# Mutations at the interface of a minibinder with FlgB

The target is the flagellar basal body rod protein FlgB from Pseudoalteromonas.

Target sequence: MSDLLSIEALRLSMNIAATQQRLALENIASHSISNAGSQRADFSTLLAEVNALPAEQRAQVISNLSSQWQEVESSYIQQSHKKATLDEEVALSMKASGSYRKLAEVLNRKLGLMNLAISGGKR

Starting minibinder sequence: MLKEIAKELEKVIEELQKEINKLIDKEEELKRNGSSDDAREELKELIKELKKLIKILQKIKKEIEKA

Modelled complex:
Amino acid sequence: MSDLLSIEALRLSMNIAATQQRLALENIASHSISNAGSQRADFSTLLAEVNALPAEQRAQVISNLSSQWQEVESSYIQQSHKKATLDEEVALSMKASGSYRKLAEVLNRKLGLMNLAISGGKR
Amino acid sequence: MLKEIAKELEKVIEELQKEINKLIDKEEELKRNGSSDDAREELKELIKELKKLIKILQKIKKEIEKA
Repeated sequence: MSDLLSIEALRLSMNIAATQQRLALENIASHSISNAGSQRADFSTLLAEVNALPAEQRAQVISNLSSQWQEVESSYIQQSHKKATLDEEVALSMKASGSYRKLAEVLNRKLGLMNLAISGGKR
Repeated sequence: MLKEIAKELEKVIEELQKEINKLIDKEEELKRNGSSDDAREELKELIKELKKLIKILQKIKKEIEKA
């Protein structure tokens, strides 16, 4: 299956969104202090590689990535040549926070369904 | 795997709390400097959304720890 609905796929997606959220928040905090370009992360290559994997291997590879996320993310963070405006950084933070929240809600729903099944509930 | 997810959620919660404090300080700086109401209002809304996110994550982390 090439389906990425597993909890492991949610972990990776949440890590990605959290990194992008953190970078935008840090850019806001430093905005009036530094003329340095905004920090950005581009995970498109990573996602393409994961999506190209056979479904059998995908969950384990994603789990390994999530377990080592702090080290993995550092390879995809770049300092842009351009400094984004404060408004742009706020918008990016809102988008990343919204994405992270949606993913967290999906995770919670999956965990709730697992608990219902374990309890032998009437459903 | 569930213990790892709970640790990852806790790390994000702690980071968000730190970032919220920085954003509150930034909002106060903008107020003192007479910056536009639009920029300050957007920052207040962001802080509000991050606080809501923290509450959601704390709830999910608690559910994971019960399992």

All structures and effects on binding are computed rather than measured, and they may be mistaken.

## Side chains along both binder helices

The variant L16F/L50F is predicted to bind far more weakly than the starting design, which remains the working design. Binder Leu16, in helix 1, grazes target Gln21 and Leu25, while binder Leu50, in helix 2, rests against that same Leu25. The variant cannot be placed reliably on the target. Two aromatic rings may crowd a space that accommodates leucines, although their effects cannot be separated.

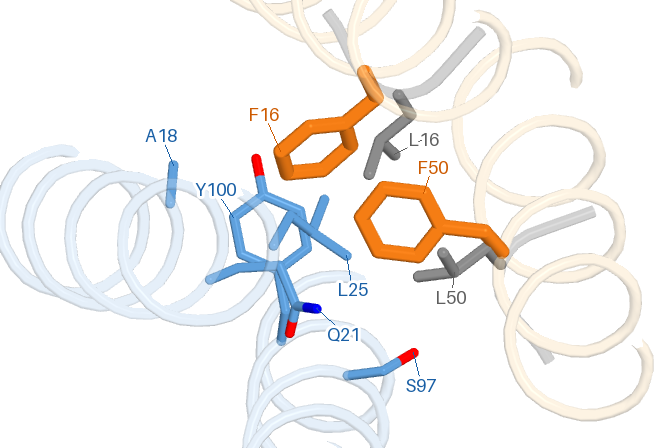
L16F and L50F near target Gln21, Leu25 and Tyr100, with old side chains in gray, new ones in orange and target residues in blue. Only one of the repeated predictions is pictured each time, with dashes for its possible hydrogen bonds; a bond that most other predictions lack is treated as absent in the text.

E42R/I56F is predicted to improve binding greatly and becomes the working design. In helix 2, binder Glu42 holds a negative charge near target Asp87, and arginine turns that repulsion into a salt bridge. Further along, Ile56 contacts target Arg101, whereas the larger Phe56 lies across target Ala104, Glu105 and Asn108. Both charge pairing and broader packing plausibly contribute.

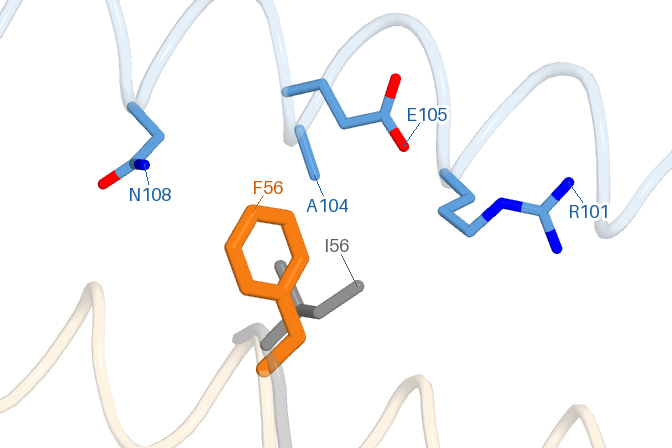
I56F beside target Arg101, Ala104, Glu105 and Asn108.

M1L/L9W scores far below the working design and is dropped. At the binder's N terminus, Leu1 keeps methionine's contact with target Ile7 but loses target Glu8. In helix 1, Leu9 only skims the target, while Trp9 presses against target Met14, Ala104 and Leu107 and hydrogen-bonds to Tyr100. Binder Leu16 and Leu30 lose contacts, so the bulky indole may shift the helix at the expense of packing elsewhere.

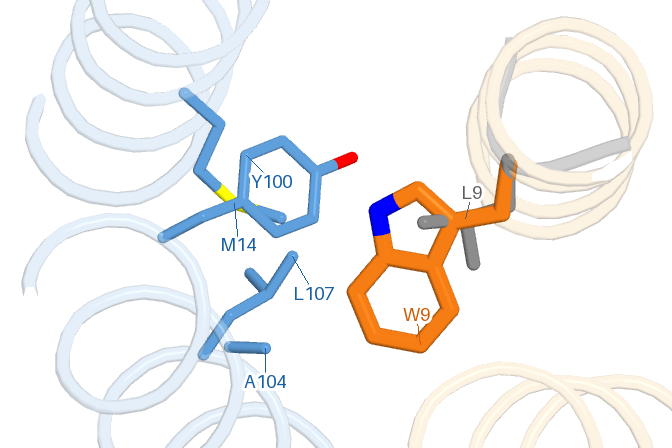
L9W among target Met14, Tyr100, Ala104 and Leu107.

The helix 2 pair E49W/I64A is computed to be strongly unfavorable and is not kept. Binder Glu49 has no consistent partner, and tryptophan there reaches target Ser97 and Arg101. Shortening Ile64 to alanine, however, nearly removes its contact with target Leu111. The lost hydrophobic packing may outweigh the gain, or the tryptophan may carry a cost of its own.

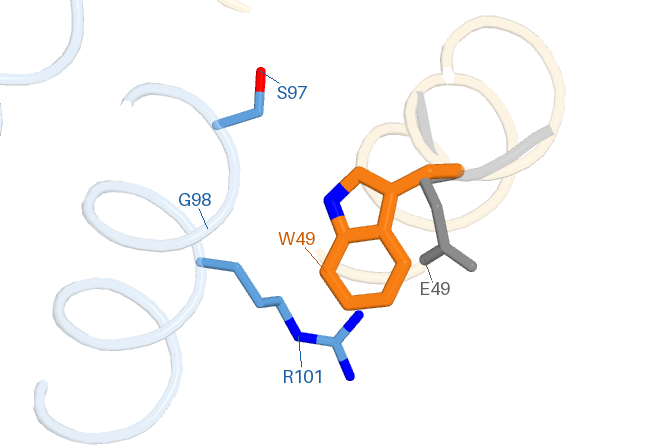
E49W next to target Ser97, Gly98 and Arg101.

M1D/L9K is predicted to destabilize the complex severely, so the working design stands. Binder Met1 ordinarily lies against target Ile7 and Glu8, and Leu9 sits near target Met14, Tyr100 and Leu107. No dependable arrangement emerges for the variant. Aspartate would bring a like charge toward target Glu8, and lysine would put a charge in largely nonpolar surroundings, either of which could be costly.

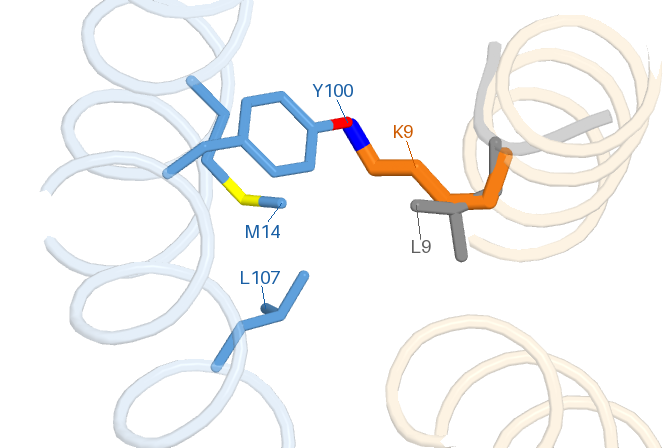
L9K with target Met14, Tyr100 and Leu107.

## The ends of helix 2 and the face of helix 1

With A39L/A67M, the binder is predicted to bind more tightly, and both mutations join the working design. Early in helix 2, Ala39 contacts only target Asp87, while leucine also reaches target Leu86. At the binder's C terminus, Ala67 lacks a steady partner, but methionine extends to target Met114 and Asn115. The longer nonpolar side chains probably help secure the ends of the helix, in unknown shares.

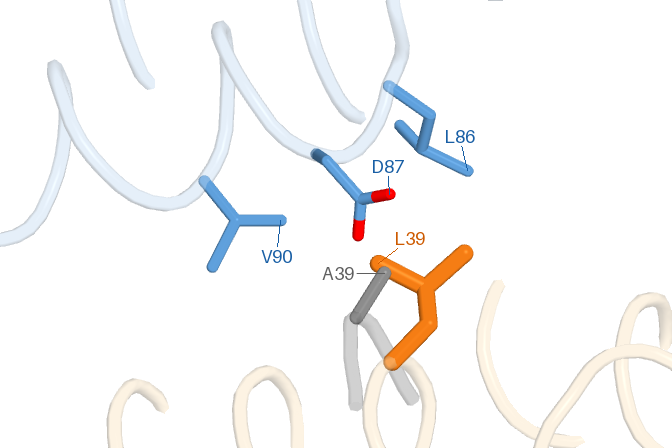
A39L beside target Leu86, Asp87 and Val90.

E8M/L9S, in helix 1, is predicted to impair binding greatly and is set aside. Binder Glu8 both lies against target Arg11 and forms a salt bridge with it. Methionine retains the packing and adds target Met14, but cannot pair with the charge. Ser9 gives up leucine's light contacts with target Met14, Tyr100 and Leu107. Either loss could explain the result.

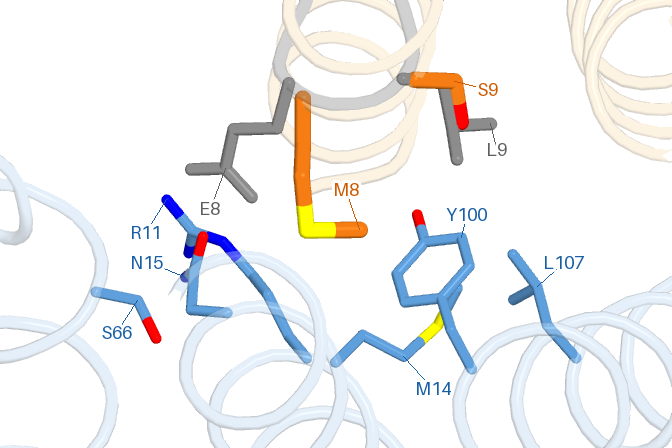
E8M and L9S near target Arg11, Met14, Tyr100 and Leu107.

L39F/L46M scores far below the working design and is discarded. In helix 2, Phe39 keeps target Leu86 and Asp87 and adds Val90. Binder Met46 retains leucine's contacts with target Leu25 and Met94 but trades Ser93 for Ile28. These changes do not readily explain so large a decline, though the ring may fit poorly, and a flexible methionine generally costs more to immobilize.

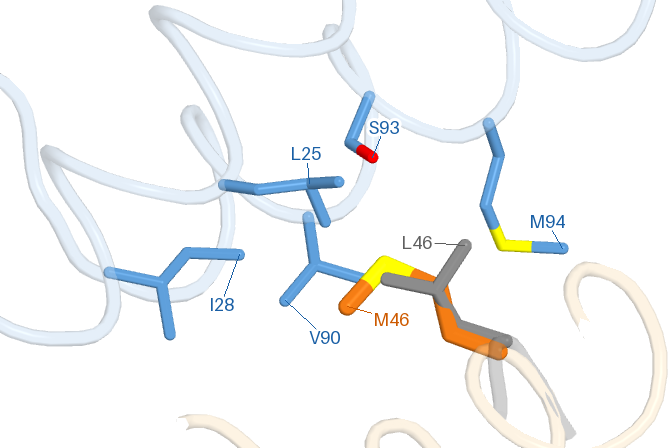
L46M among target Leu25, Ile28, Ser93 and Met94.

E15Y/L39F is computed to be unfavorable and is not adopted. In helix 1, Glu15 hardly reaches target Arg22, whereas tyrosine lies against it and hydrogen-bonds to its backbone. Binder Phe39 again adds target Val90, while binder Ile5 and Lys22 lose contacts. Both variants containing L39F fall short, which suggests that leucine suits the site better, although neither isolates the mutation.

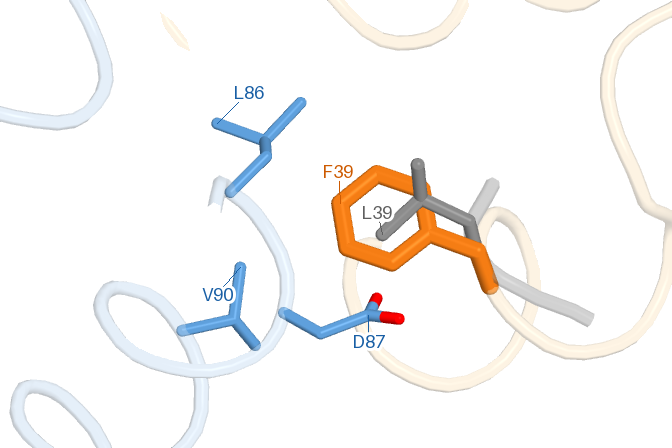
L39F with target Leu86, Asp87 and Val90.

R42Y/L57Y is predicted to bind much more weakly, leaving the working design in place. In helix 2, Arg42 pairs with target Asp87 and Leu57 rests on target Tyr100. The variant's position on the target is too uncertain to assign contacts. Tyrosine cannot reproduce the salt bridge, and a larger, more polar residue at position 57 may also disturb packing.

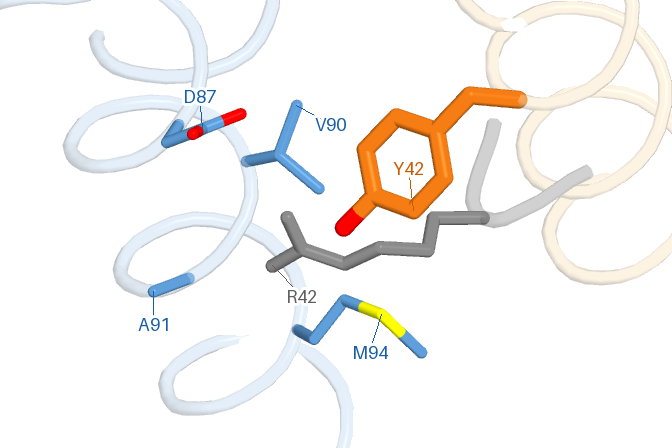
R42Y near target Asp87, Val90, Ala91 and Met94.

## The N terminus and the polar margins

M1S/L43I scores about level with the working design and is not carried forward. Binder Met1 contacts target Ile7, Glu8 and Arg11, while serine only brushes target Glu8. In helix 2, Ile43 settles against target Val90, which leucine scarcely reaches, and binder Glu4 gains a salt bridge to target Arg11. Either Met1 contributes little or the new contacts make up for its loss.

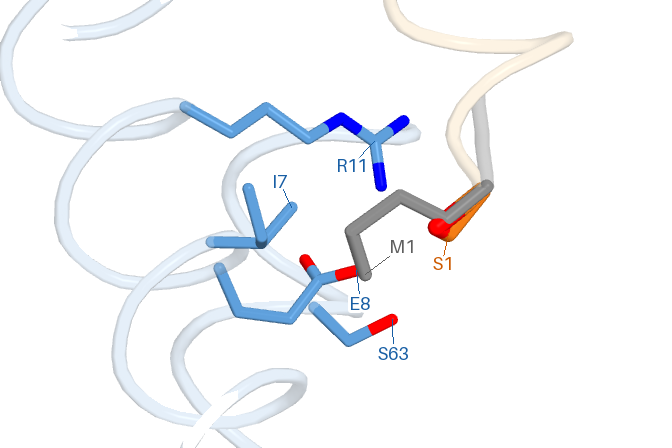
M1S beside target Ile7, Glu8 and Arg11.

K26Q/K52Q is predicted to destabilize the complex greatly and is dropped. Binder Lys26, late in helix 1, hydrogen-bonds to the backbone of target His31, and Lys52, in helix 2, makes only glancing contact with target Arg101. The variant has no reliable placement. Losing the backbone bond is a plausible cause, but removing two positive charges may also matter.

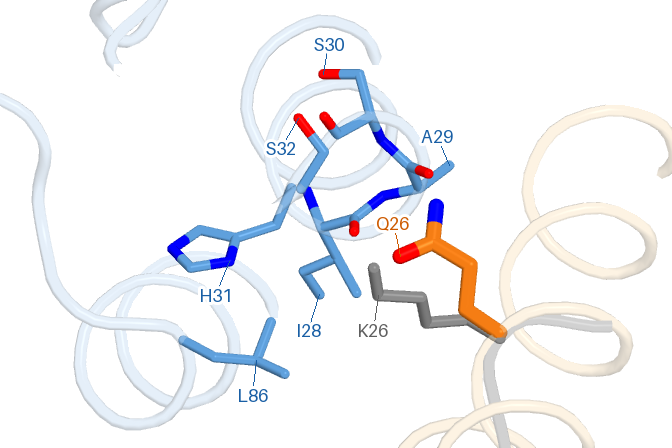
K26Q near target Ile28, Ala29, His31 and Ser32, with the variant superimposed on the working design's pose.

E8Y/L16H, in helix 1, is computed to be highly unfavorable and is not retained. Tyr8 contacts target Arg11 and Met14 and hydrogen-bonds to Tyr100, but forfeits glutamate's salt bridge. Binder His16 keeps leucine's contact with target Gln21 and adds a hydrogen bond to it. As with E8M, extra contacts seem not to replace the charge pair, though placing a polar histidine in the interface could also be costly.

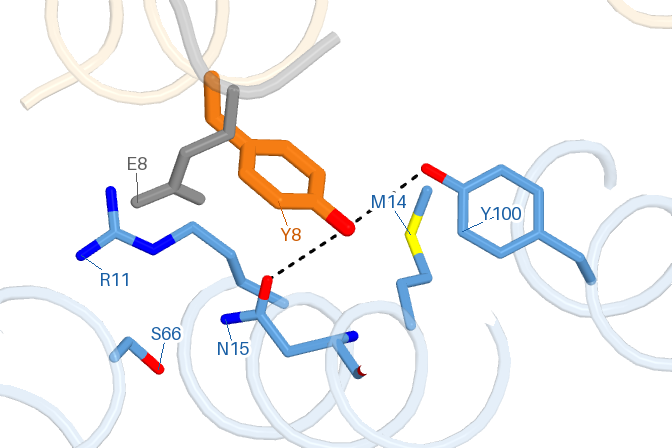
E8Y with target Arg11, Met14 and Tyr100.

K22R/E45K leaves predicted binding essentially unchanged, and the working design stays as it is. In helix 1, Arg22 lies against target Ala29 just as lysine does. In helix 2, Lys45 makes fuller contact with target Met94 than glutamate does. Neither forms a salt bridge with the target, which may explain the lack of effect.

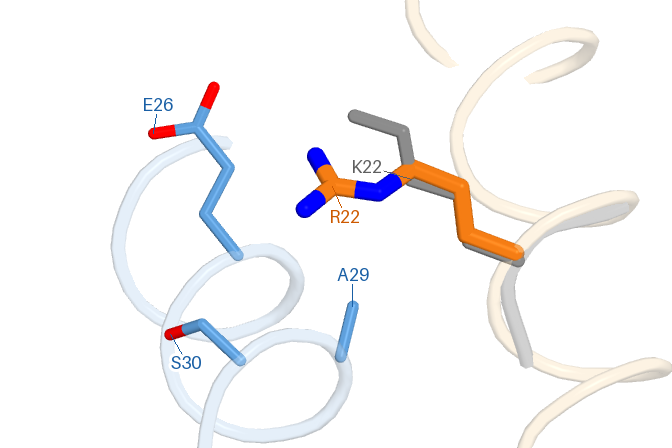
K22R near target Glu26, Ala29 and Ser30.

## Around target Leu25 and Met94

L9I/E19F scores about the same as the working design and is not taken up. In helix 1, Ile9 preserves leucine's size and nonpolar character while engaging target Met14 more closely. Binder Glu19 contacts target Leu25 near the like charge of Glu26; phenylalanine removes that repulsion and covers target Arg22, Leu25 and Glu26. Binder Leu46 loses its contact with target Leu25, possibly offsetting these gains.

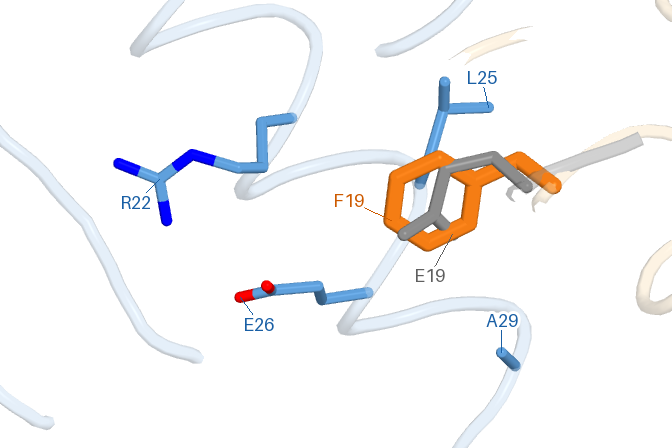
E19F beside target Arg22, Leu25 and Glu26.

E19H/K52W is computed to be roughly neutral, so neither mutation is kept. Binder His19 lies against target Leu25 and Glu26 without glutamate's repulsion, and Trp52 makes firmer contact with target Arg101 than lysine does. Binder Leu46 again loses target Leu25. A ring at position 19 may thus redistribute packing with little net benefit.

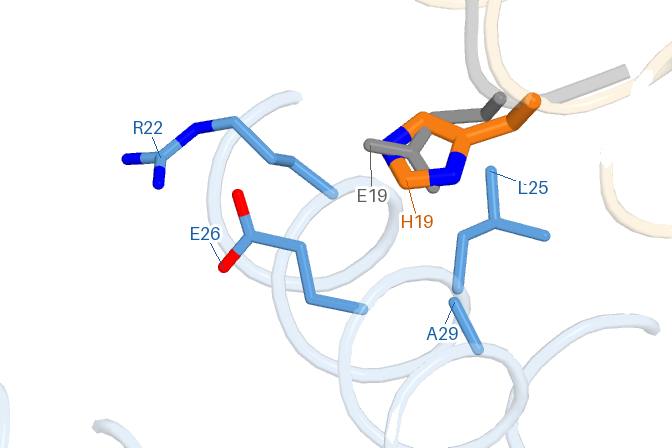
E19H with target Arg22, Leu25 and Glu26.

L2I/K26Q is predicted to impair binding severely and is discarded. At the start of helix 1, Ile2 loses leucine's faint contacts with target Leu111 and Met114. Binder Gln26 hydrogen-bonds to the backbone of target Ile28 instead of His31, and lies against Ile28 and Ala29. This second large decline with K26Q suggests that lysine's reach or charge matters, although another mutation accompanies it each time.

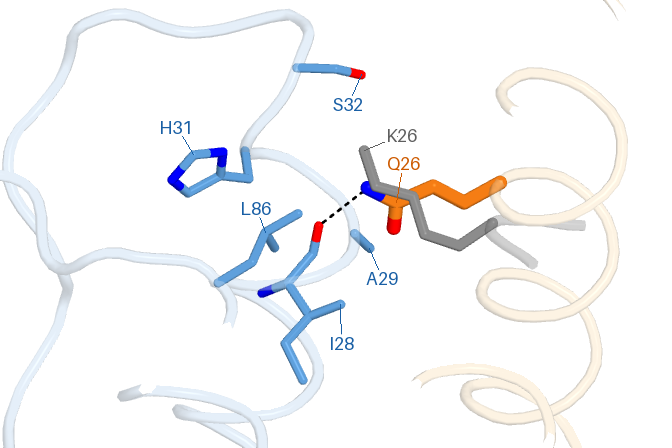
K26Q among target Ile28, Ala29, His31 and Ser32.

E49Q/L57M, in helix 2, is predicted to bind about as tightly as the working design and is not adopted. Binder Glu49 only grazes target Arg101, whereas glutamine hydrogen-bonds to the backbone of target Met94. Met57 preserves leucine's contact with target Tyr100. That site appears to accept a similar nonpolar side chain, and the added hydrogen bond brings no evident net gain.

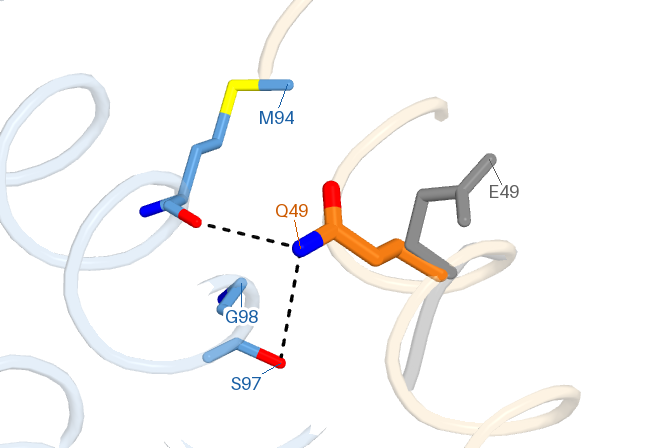
E49Q near target Met94, Ser97 and Gly98.

## The whole interface

The best design carries E42R/I56F and A39L/A67M. It scores far above the starting design, and its interface is predicted with confidence.

Final sequence: MLKEIAKELEKVIEELQKEINKLIDKEEELKRNGSSDDLRERLKELIKELKKLIKFLQKIKKEIEKM

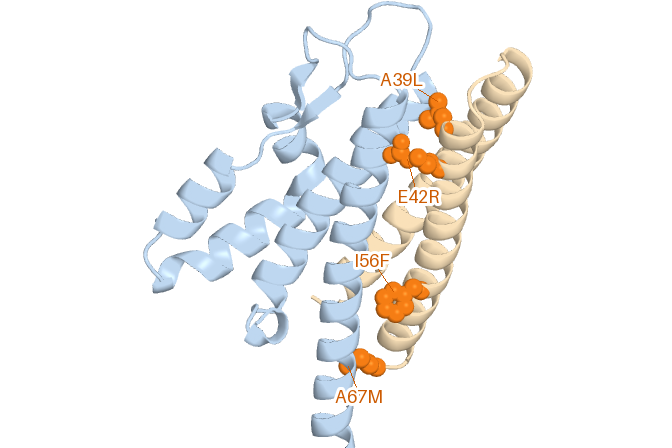
The final complex, with the target in pale blue, the binder in pale orange and side chains that differ from the start as orange spheres.

The predictions favor a nonpolar stripe along binder helix 2. Leu46, Leu50, Leu53 and Leu57 cover target Leu25, Met94 and Tyr100, and Ile60 and Ile64 continue toward target Leu107 and Leu111. The favorable variants extend this stripe with an aromatic ring at position 56, leucine at 39 and methionine at 67, and supply a positive charge at 42 opposite target Asp87. Because the mutations come in pairs, each individual preference is an inference.

On binder helix 1, the predictions favor an acidic residue at position 8 to pair with target Arg11, lysine at 26 to reach the backbone of target His31, and a medium-sized aliphatic residue at 9. Binder positions 19, 22 and 45 appear tolerant, but the substitutions tried there offer no predicted gain.

Changes to avoid, by the same predictions, include giving up the salt bridges at binder positions 8 and 42, placing glutamine at 26, and putting a bulky, charged or small polar residue at 9. Phenylalanine in place of leucine at 16, 39 or 50 and alanine at 64 also occur only in unfavorable variants. Added contacts alone do not ensure tighter predicted binding; they appear most useful where the salt bridges at 8 and 42 and the central leucine packing remain in place.